# Side-chain swaps in a minibinder against a bacterial metallo-beta-lactamase superfamily protein

The binder covered a surface built mostly from loops on its target, a bacterial protein of the metallo-beta-lactamase superfamily. Nonpolar side chains lay there alongside histidines and charged residues.

Target sequence: MMPNIMKIKLALAAAALALSAHAAMAQSEKTGVERLYVLNCGEGTAGDISRWTPGLNEGKTMDFVDSCYLIKHSKGWFLWDTGIADSVASMPNGLAPADPKAVTWRRPKTLAGQLEQLGVKPEDVKAMAVSHTHPDHSGNVELFPQATLYVQKAEYDWPGANNEPRFKPSHPVELLSGDKDVFGDGSLTILSTPGHTPGHQSLLVKLPKTGAVVLSGDAVHFRDNWDNRRVPSMNANKEQSAASMQKISDTLDKEKAQLWINHDKAQRDSQKMAPAFYD

Starting binder, 92 residues: MAKILEKEAKELFKRVKKSMVKALKGKDDSLYDLFKNSENAEEMLDAIIDFLGNDDYDFYFNVGMLREYFPDDLWKEFISLINKYREERKAR

Structure prediction before any mutation:
Amino acid sequence: MMPNIMKIKLALAAAALALSAHAAMAQSEKTGVERLYVLNCGEGTAGDISRWTPGLNEGKTMDFVDSCYLIKHSKGWFLWDTGIADSVASMPNGLAPADPKAVTWRRPKTLAGQLEQLGVKPEDVKAMAVSHTHPDHSGNVELFPQATLYVQKAEYDWPGANNEPRFKPSHPVELLSGDKDVFGDGSLTILSTPGHTPGHQSLLVKLPKTGAVVLSGDAVHFRDNWDNRRVPSMNANKEQSAASMQKISDTLDKEKAQLWINHDKAQRDSQKMAPAFYD
Amino acid sequence: MAKILEKEAKELFKRVKKSMVKALKGKDDSLYDLFKNSENAEEMLDAIIDFLGNDDYDFYFNVGMLREYFPDDLWKEFISLINKYREERKAR
């Protein structure tokens, strides 16, 4: 018959071994988002932000940023937004708009160059999405001709230039009608947030250390409009836009998430930029 | 199109078509054909708006890509006209 001290030591050793085995199994079977990189996908200056809310802030300029997000999931790379076309990087004066109130866009770093610096080839990206199909978000989709593009049907069917589709017919697509748990593990969820464009979408990302983050896309353009729940006058549908901001607000509360606003320069200036990352 | 703009548009159309057909030859077949095949100002402006996108942001972003083909003075007149025309068209 074993002494009481020996039985205690064996029980503690067995419990420690079981806890270690559970930790190893959990770590070896863990799926989810591992890293989020913030990429520079454009910078610019709006000539007059009354363009968003006529009668308010007349004559006021605003610096804008444009971010893409490269996500390392245990099942592979996922790219959220592609920014302004890399060809704009070679324009010395940027892309000046026809409307003087609108944004003059510059692309200081190519998307391709930033991926190369991270050791990520375009063919390594097997899945991608855009928040919407405006050219400052979808400018480099065709850099990834083999990546499955997750897009709302309403956006995919929304005609672009010359009344034609915004994407090559050969680009592989997963058409959505609502929210999508991209990898099936809850770590990366596309949120249907229509209104800015017919099939606008946002992204919920759950990071193990940082916590939950919602990437707004253009459901919100800048902080003051979020704080006041203003719907921009250029949005495709005012009622849907307001409902989508409410859905984002509800998601932030439910998930205890941060809101990352794609065009918010003050926020981006405080963020880690690639090659740094969130985990 | 408003009657006040009609004479201005007719004269500007002739100048824009001539300049753009010359500037785009051998460089962009779709844009070249757009200008070459337009027969009047209203047809040209409608074709540009439809070709570059009906959404406001698509249009203003994409029309900016035309800037490099225009002389400075013609660009200013063109932008003034197409912005006025587009506003009128949206009000219909």

All structures and outcomes described here were computed, and none was measured. Each trial applied one or more swaps to the reference, meaning the best design up to that point.

## Helix 4 and its surroundings

Trial 1 combined four binder swaps, Asp50 to His, Asp55 to Glu, Tyr57 to Phe and Val63 to Arg, and scored below the reference. The original residues had hydrogen-bonded to the target's Asn162, His134 and Trp105 and rested against its Ala98, respectively. The variant could not be placed reliably on the target, and no single swap could be blamed.

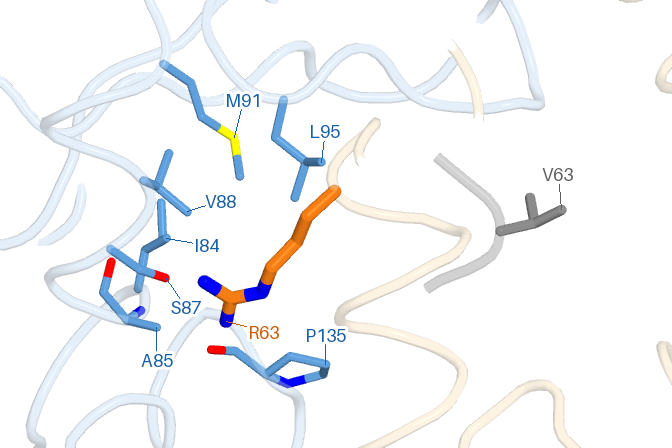
Val63 to Arg, overlaid on the earlier pose near target Ile84, Val88, Met91 and Leu95, with the old side chain gray, the new one orange and target residues blue. These views use one predicted model apiece and draw its polar contacts as dashes; a bond that most other predictions lack is treated as absent in the text.

In trial 2, Phe61 to Leu weakened the modelled interaction. The ring, on binder helix 4, had sat among target Ile84, Leu95, Trp105, Pro135 and Asp136, whereas the variant had no dependable placement. Leucine probably filled this largely nonpolar pocket less well.

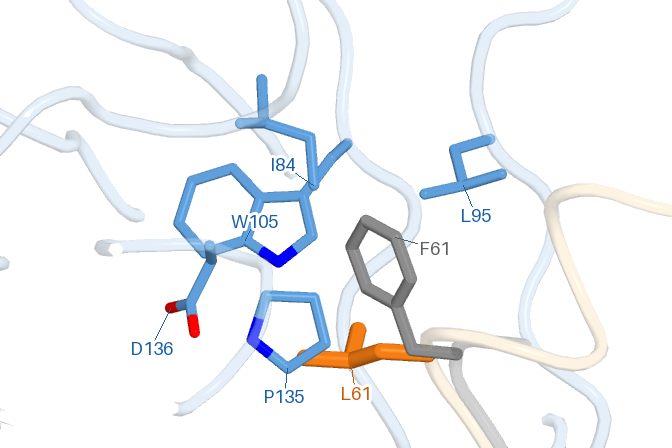
Phe61 to Leu among target Ile84, Leu95, Trp105, Pro135 and Asp136.

Trial 3, Gly53 to Leu, was inferior by the score. This binder loop glycine had only grazed target Ala161, and the variant's position was uncertain. The loop may need a backbone shape that glycine adopts most easily.

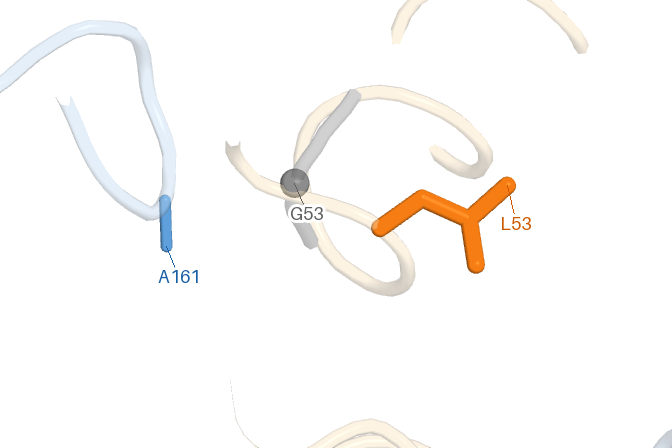
Gly53 to Leu, overlaid on the earlier pose beside target Ala161.

Gly53 to Met, in trial 4, also scored below the reference. Again the light contact with target Ala161 gave way to an uncertain placement. Methionine is more flexible than leucine, so the shared result suggested little tolerance for bulk here.

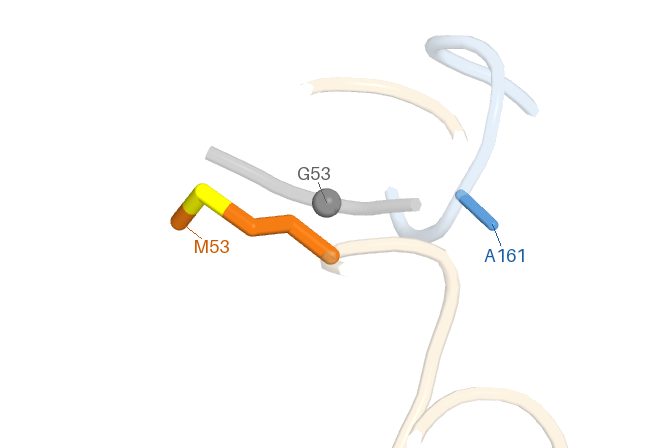
Gly53 to Met, overlaid on the earlier pose beside target Ala161.

Trial 5 changed Ile79 to Phe and made binding less likely, by the model. Isoleucine on binder helix 5 had leaned against target Ala98. The larger, rigid ring may have crowded that loop, although no trustworthy complex was available to show it.

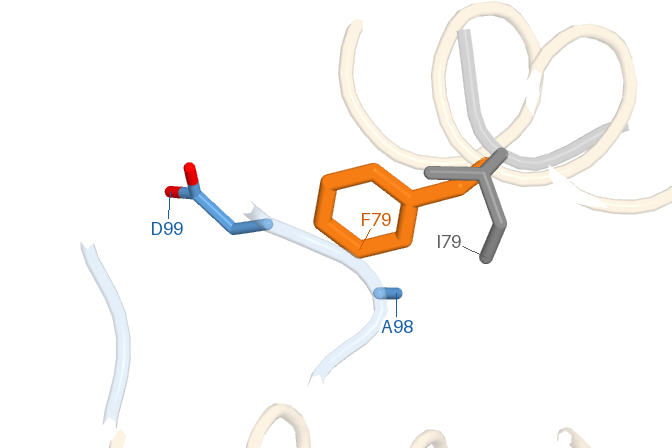
Ile79 to Phe near target Ala98 and Asp99.

With Tyr57 to Gly in trial 6, the modelled interaction became stronger, and the swap was kept. The helix 4 tyrosine had hydrogen-bonded to target Trp105 and lain against His134, Pro135 and Asp136, while glycine only brushed His134 and Pro135. Elsewhere, binder Asp56 gained contact with target Met234, and binder Tyr60 with target Arg51. Removing the ring perhaps let the helix settle more favorably.

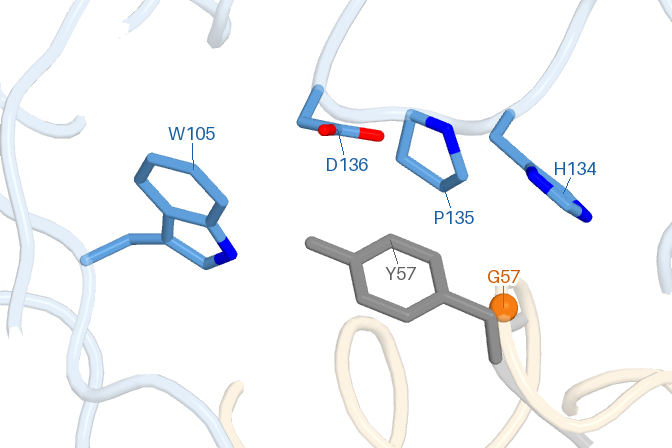
Tyr57 to Gly beside target Trp105, His134, Pro135 and Asp136.

## Helix 3, the adjoining loop and the nonpolar contacts

Trial 7, Leu52 to Asn, scored above the reference and was carried forward. Both side chains, on binder helix 3, made only marginal contact with target Ala161, so local contacts did not explain the gain. The effect may have been indirect: binder Phe59 now met target Ala98, while binder Tyr60 formed a backbone hydrogen bond with Ala98 and touched target Ala102.

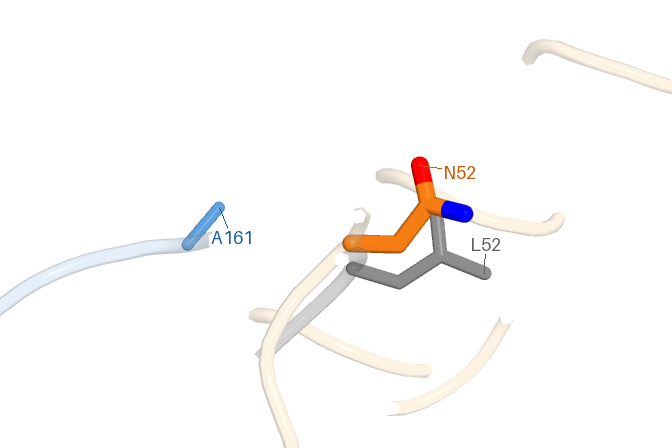
Leu52 to Asn near target Ala161.

In trial 8, Met65 to His left the design far less likely to bind, by the model. The helix 4 methionine had nestled against target Met91 and Leu95, and the variant could not be positioned with confidence. In this background, a polar ring was apparently a poor substitute for a pliable, nonpolar chain.

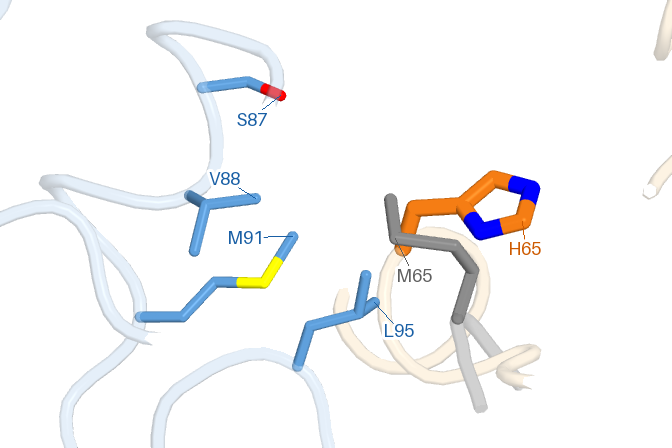
Met65 to His near target Ser87, Val88, Met91 and Leu95.

Trial 9, Asp55 to Glu, was far inferior by the score. In this binder loop position, both acids hydrogen-bonded to target His134 and lay against His134 and Trp158. The contacts therefore did not account for the large cost of one extra methylene group.

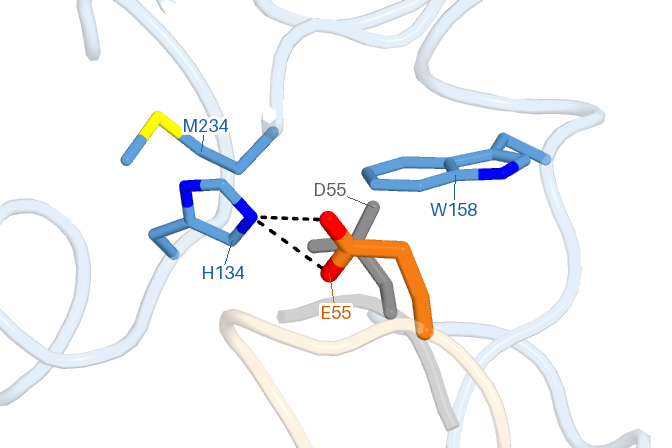
Asp55 to Glu beside target His134, Trp158 and Met234.

Phe61 to Arg made the modelled interaction much weaker in trial 10. The ring's fit among target Ile84, Leu95, Trp105, Pro135 and Asp136 gave way to an unreliable placement. Burying a charge there was probably costly, even with an aspartate nearby.

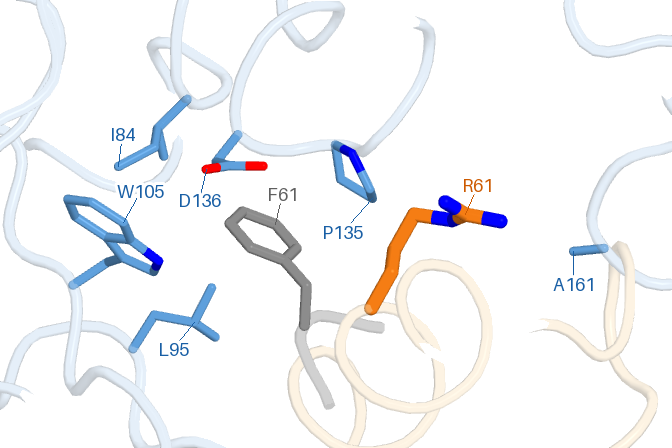
Phe61 to Arg, overlaid on the earlier pose among target Ile84, Leu95, Trp105, Pro135 and Asp136.

Trial 11, Ile79 to Ala, scored about level with the reference and was not adopted. Alanine still reached target Ala98, although binder Phe59 and Tyr60 lost the contacts gained in trial 7. Those contacts thus seemed dispensable, and binder position 79 appeared to accept shrinking more readily than enlargement.

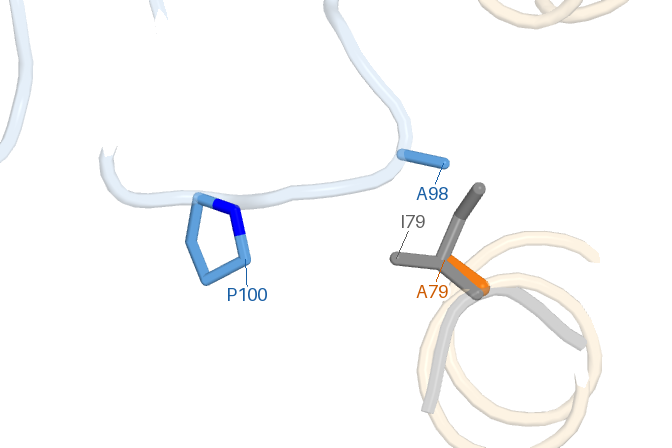
Ile79 to Ala near target Ala98 and Pro100.

In trial 12, Phe51 to Tyr proved superior by the score and entered the reference. Either ring, on binder helix 3, only skimmed target Ala161 and Asn162, leaving no evident role for the added hydroxyl. Binder Tyr60 meanwhile exchanged its packing against target Arg51 for packing against Trp105, which suggested a small shift in seating.

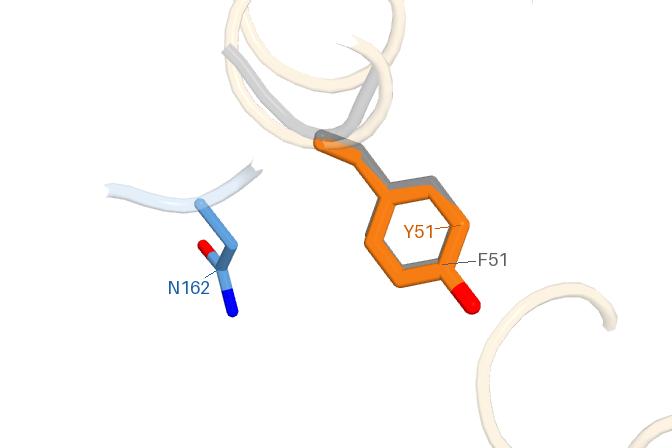
Phe51 to Tyr near target Asn162.

## Helix 4 and the target's charged residues

Trial 13 changed Tyr60 to Glu, and the modelled interaction weakened. Tyrosine had contacted target Pro97, Ala102 and Trp105, with a hydrogen bond to Trp105. Glutamate kept the backbone bond to target Ala98 and the Ala102 contact, formed a salt bridge with Arg51 and lay against Asp99. Binder Asp55 gained packing against target His134, while binder Met65 lost target Met91. In this setting, the new ion pair apparently did not repay the lost contacts.

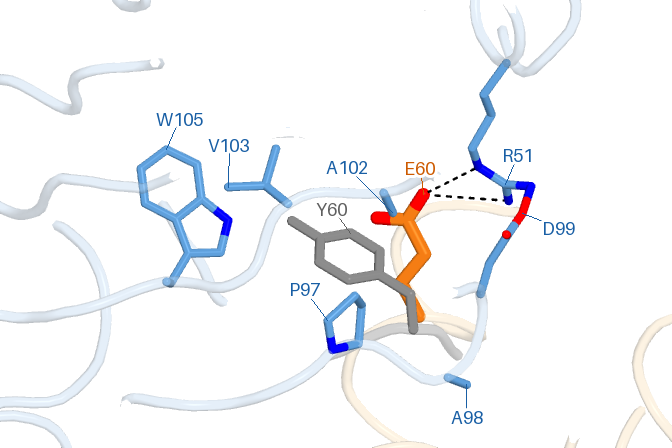
Tyr60 to Glu among target Arg51, Pro97, Ala98, Asp99, Ala102 and Trp105.

Trial 14 combined Asn52 to Leu, Gly57 to Glu, Tyr60 to Glu and Met65 to His; it scored above the reference, and all four swaps were kept. The restored Leu52, like asparagine, scarcely reached target Ala161. Where glycine had made only glancing contacts, Glu57 formed a salt bridge with target Arg51, hydrogen-bonded to His134 and His196, and rested against His134 and Met234, although it approached the like-charged Asp218.

Binder Glu60 gave up tyrosine's contact with target Trp105 and lay along Pro97, Ala98, Asp99 and Ala102, hydrogen-bonding to the backbone of Ala98 and Asp99 despite the latter's negative charge. Binder His65 retained target Leu95 but not Met91. Binder Val63 and Asn83 gained contacts with target Pro97 and Ala98, respectively, while binder Asp56 and Phe59 lost theirs with Met234 and Ala98.

Glu60 and His65 had each lowered the score when introduced alone, so their effects seemed to depend on context. Glu57 may have supplied a polar anchor and, by engaging target Arg51, left Glu60 free to bond to the loop, but no trial isolated its contribution.

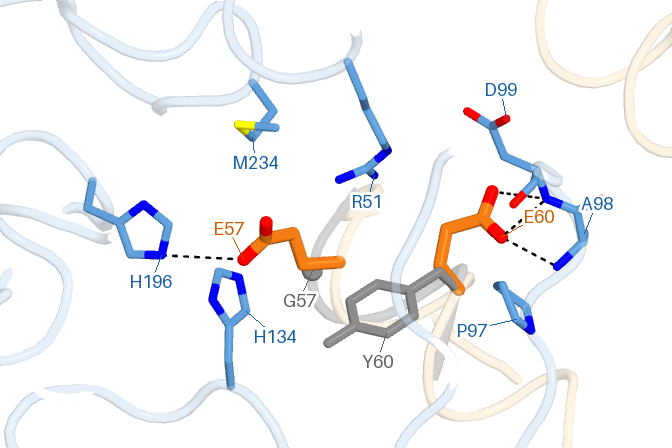
Tyr60 to Glu and Gly57 to Glu with target Arg51, Pro97, Ala98, Asp99, His134, His196 and Met234.

In trial 15, Asp58 to Trp made the design less likely to bind, by the model. The helix 4 aspartate had formed a salt bridge with target Arg166, whereas tryptophan spread across target Thr133, His134, Pro135, Trp158, Gly160 and Arg166. The broader contact seemed to be worth less than the charge pair.

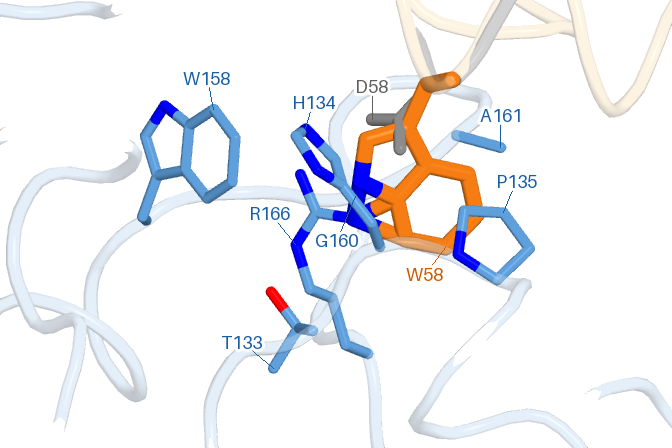
Asp58 to Trp among target Thr133, His134, Pro135, Trp158 and Arg166.

## The whole interface

The best design came from trial 14 and scored far above the starting binder. Its net changes were Phe51 to Tyr, Tyr57 to Glu, Tyr60 to Glu and Met65 to His, and its interface was predicted with confidence.

Final binder: MAKILEKEAKELFKRVKKSMVKALKGKDDSLYDLFKNSENAEEMLDAIIDYLGNDDEDFEFNVGHLREYFPDDLWKEFISLINKYREERKAR

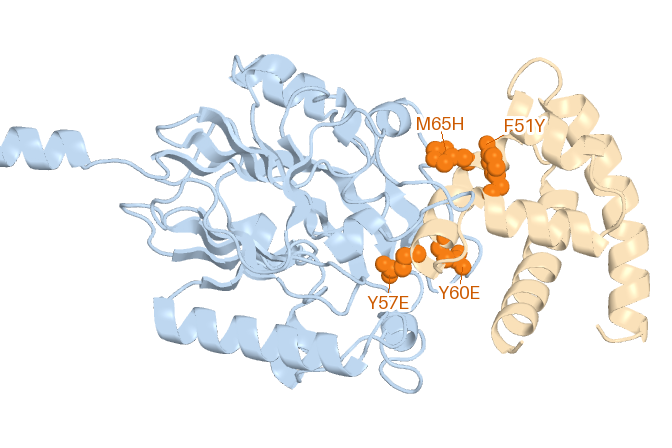
The final complex, with the target pale blue, the binder pale orange and side chains that differ from the start as orange spheres.

The predictions favored a nonpolar anchor flanked by acids. On the binder, this meant phenylalanine at 61 for the pocket around target Leu95 and Trp105, aspartate at 55 for target His134, and aspartate at 58 for target Arg166. Glutamate at 57, facing target Arg51, His134 and His196, was favored as part of a set with glutamate at 60 along the target's Ala98 loop, histidine at 65 and leucine at 52. At the binder's rim, the model preferred tyrosine at 51, glycine at 53, and isoleucine or alanine at 79.

The predictions argued against leucine or arginine at binder position 61, bulky side chains at 53, a longer acid at 55, and large aromatic rings at 57, 58 or 79. They also disfavored introducing Glu60 or His65 alone.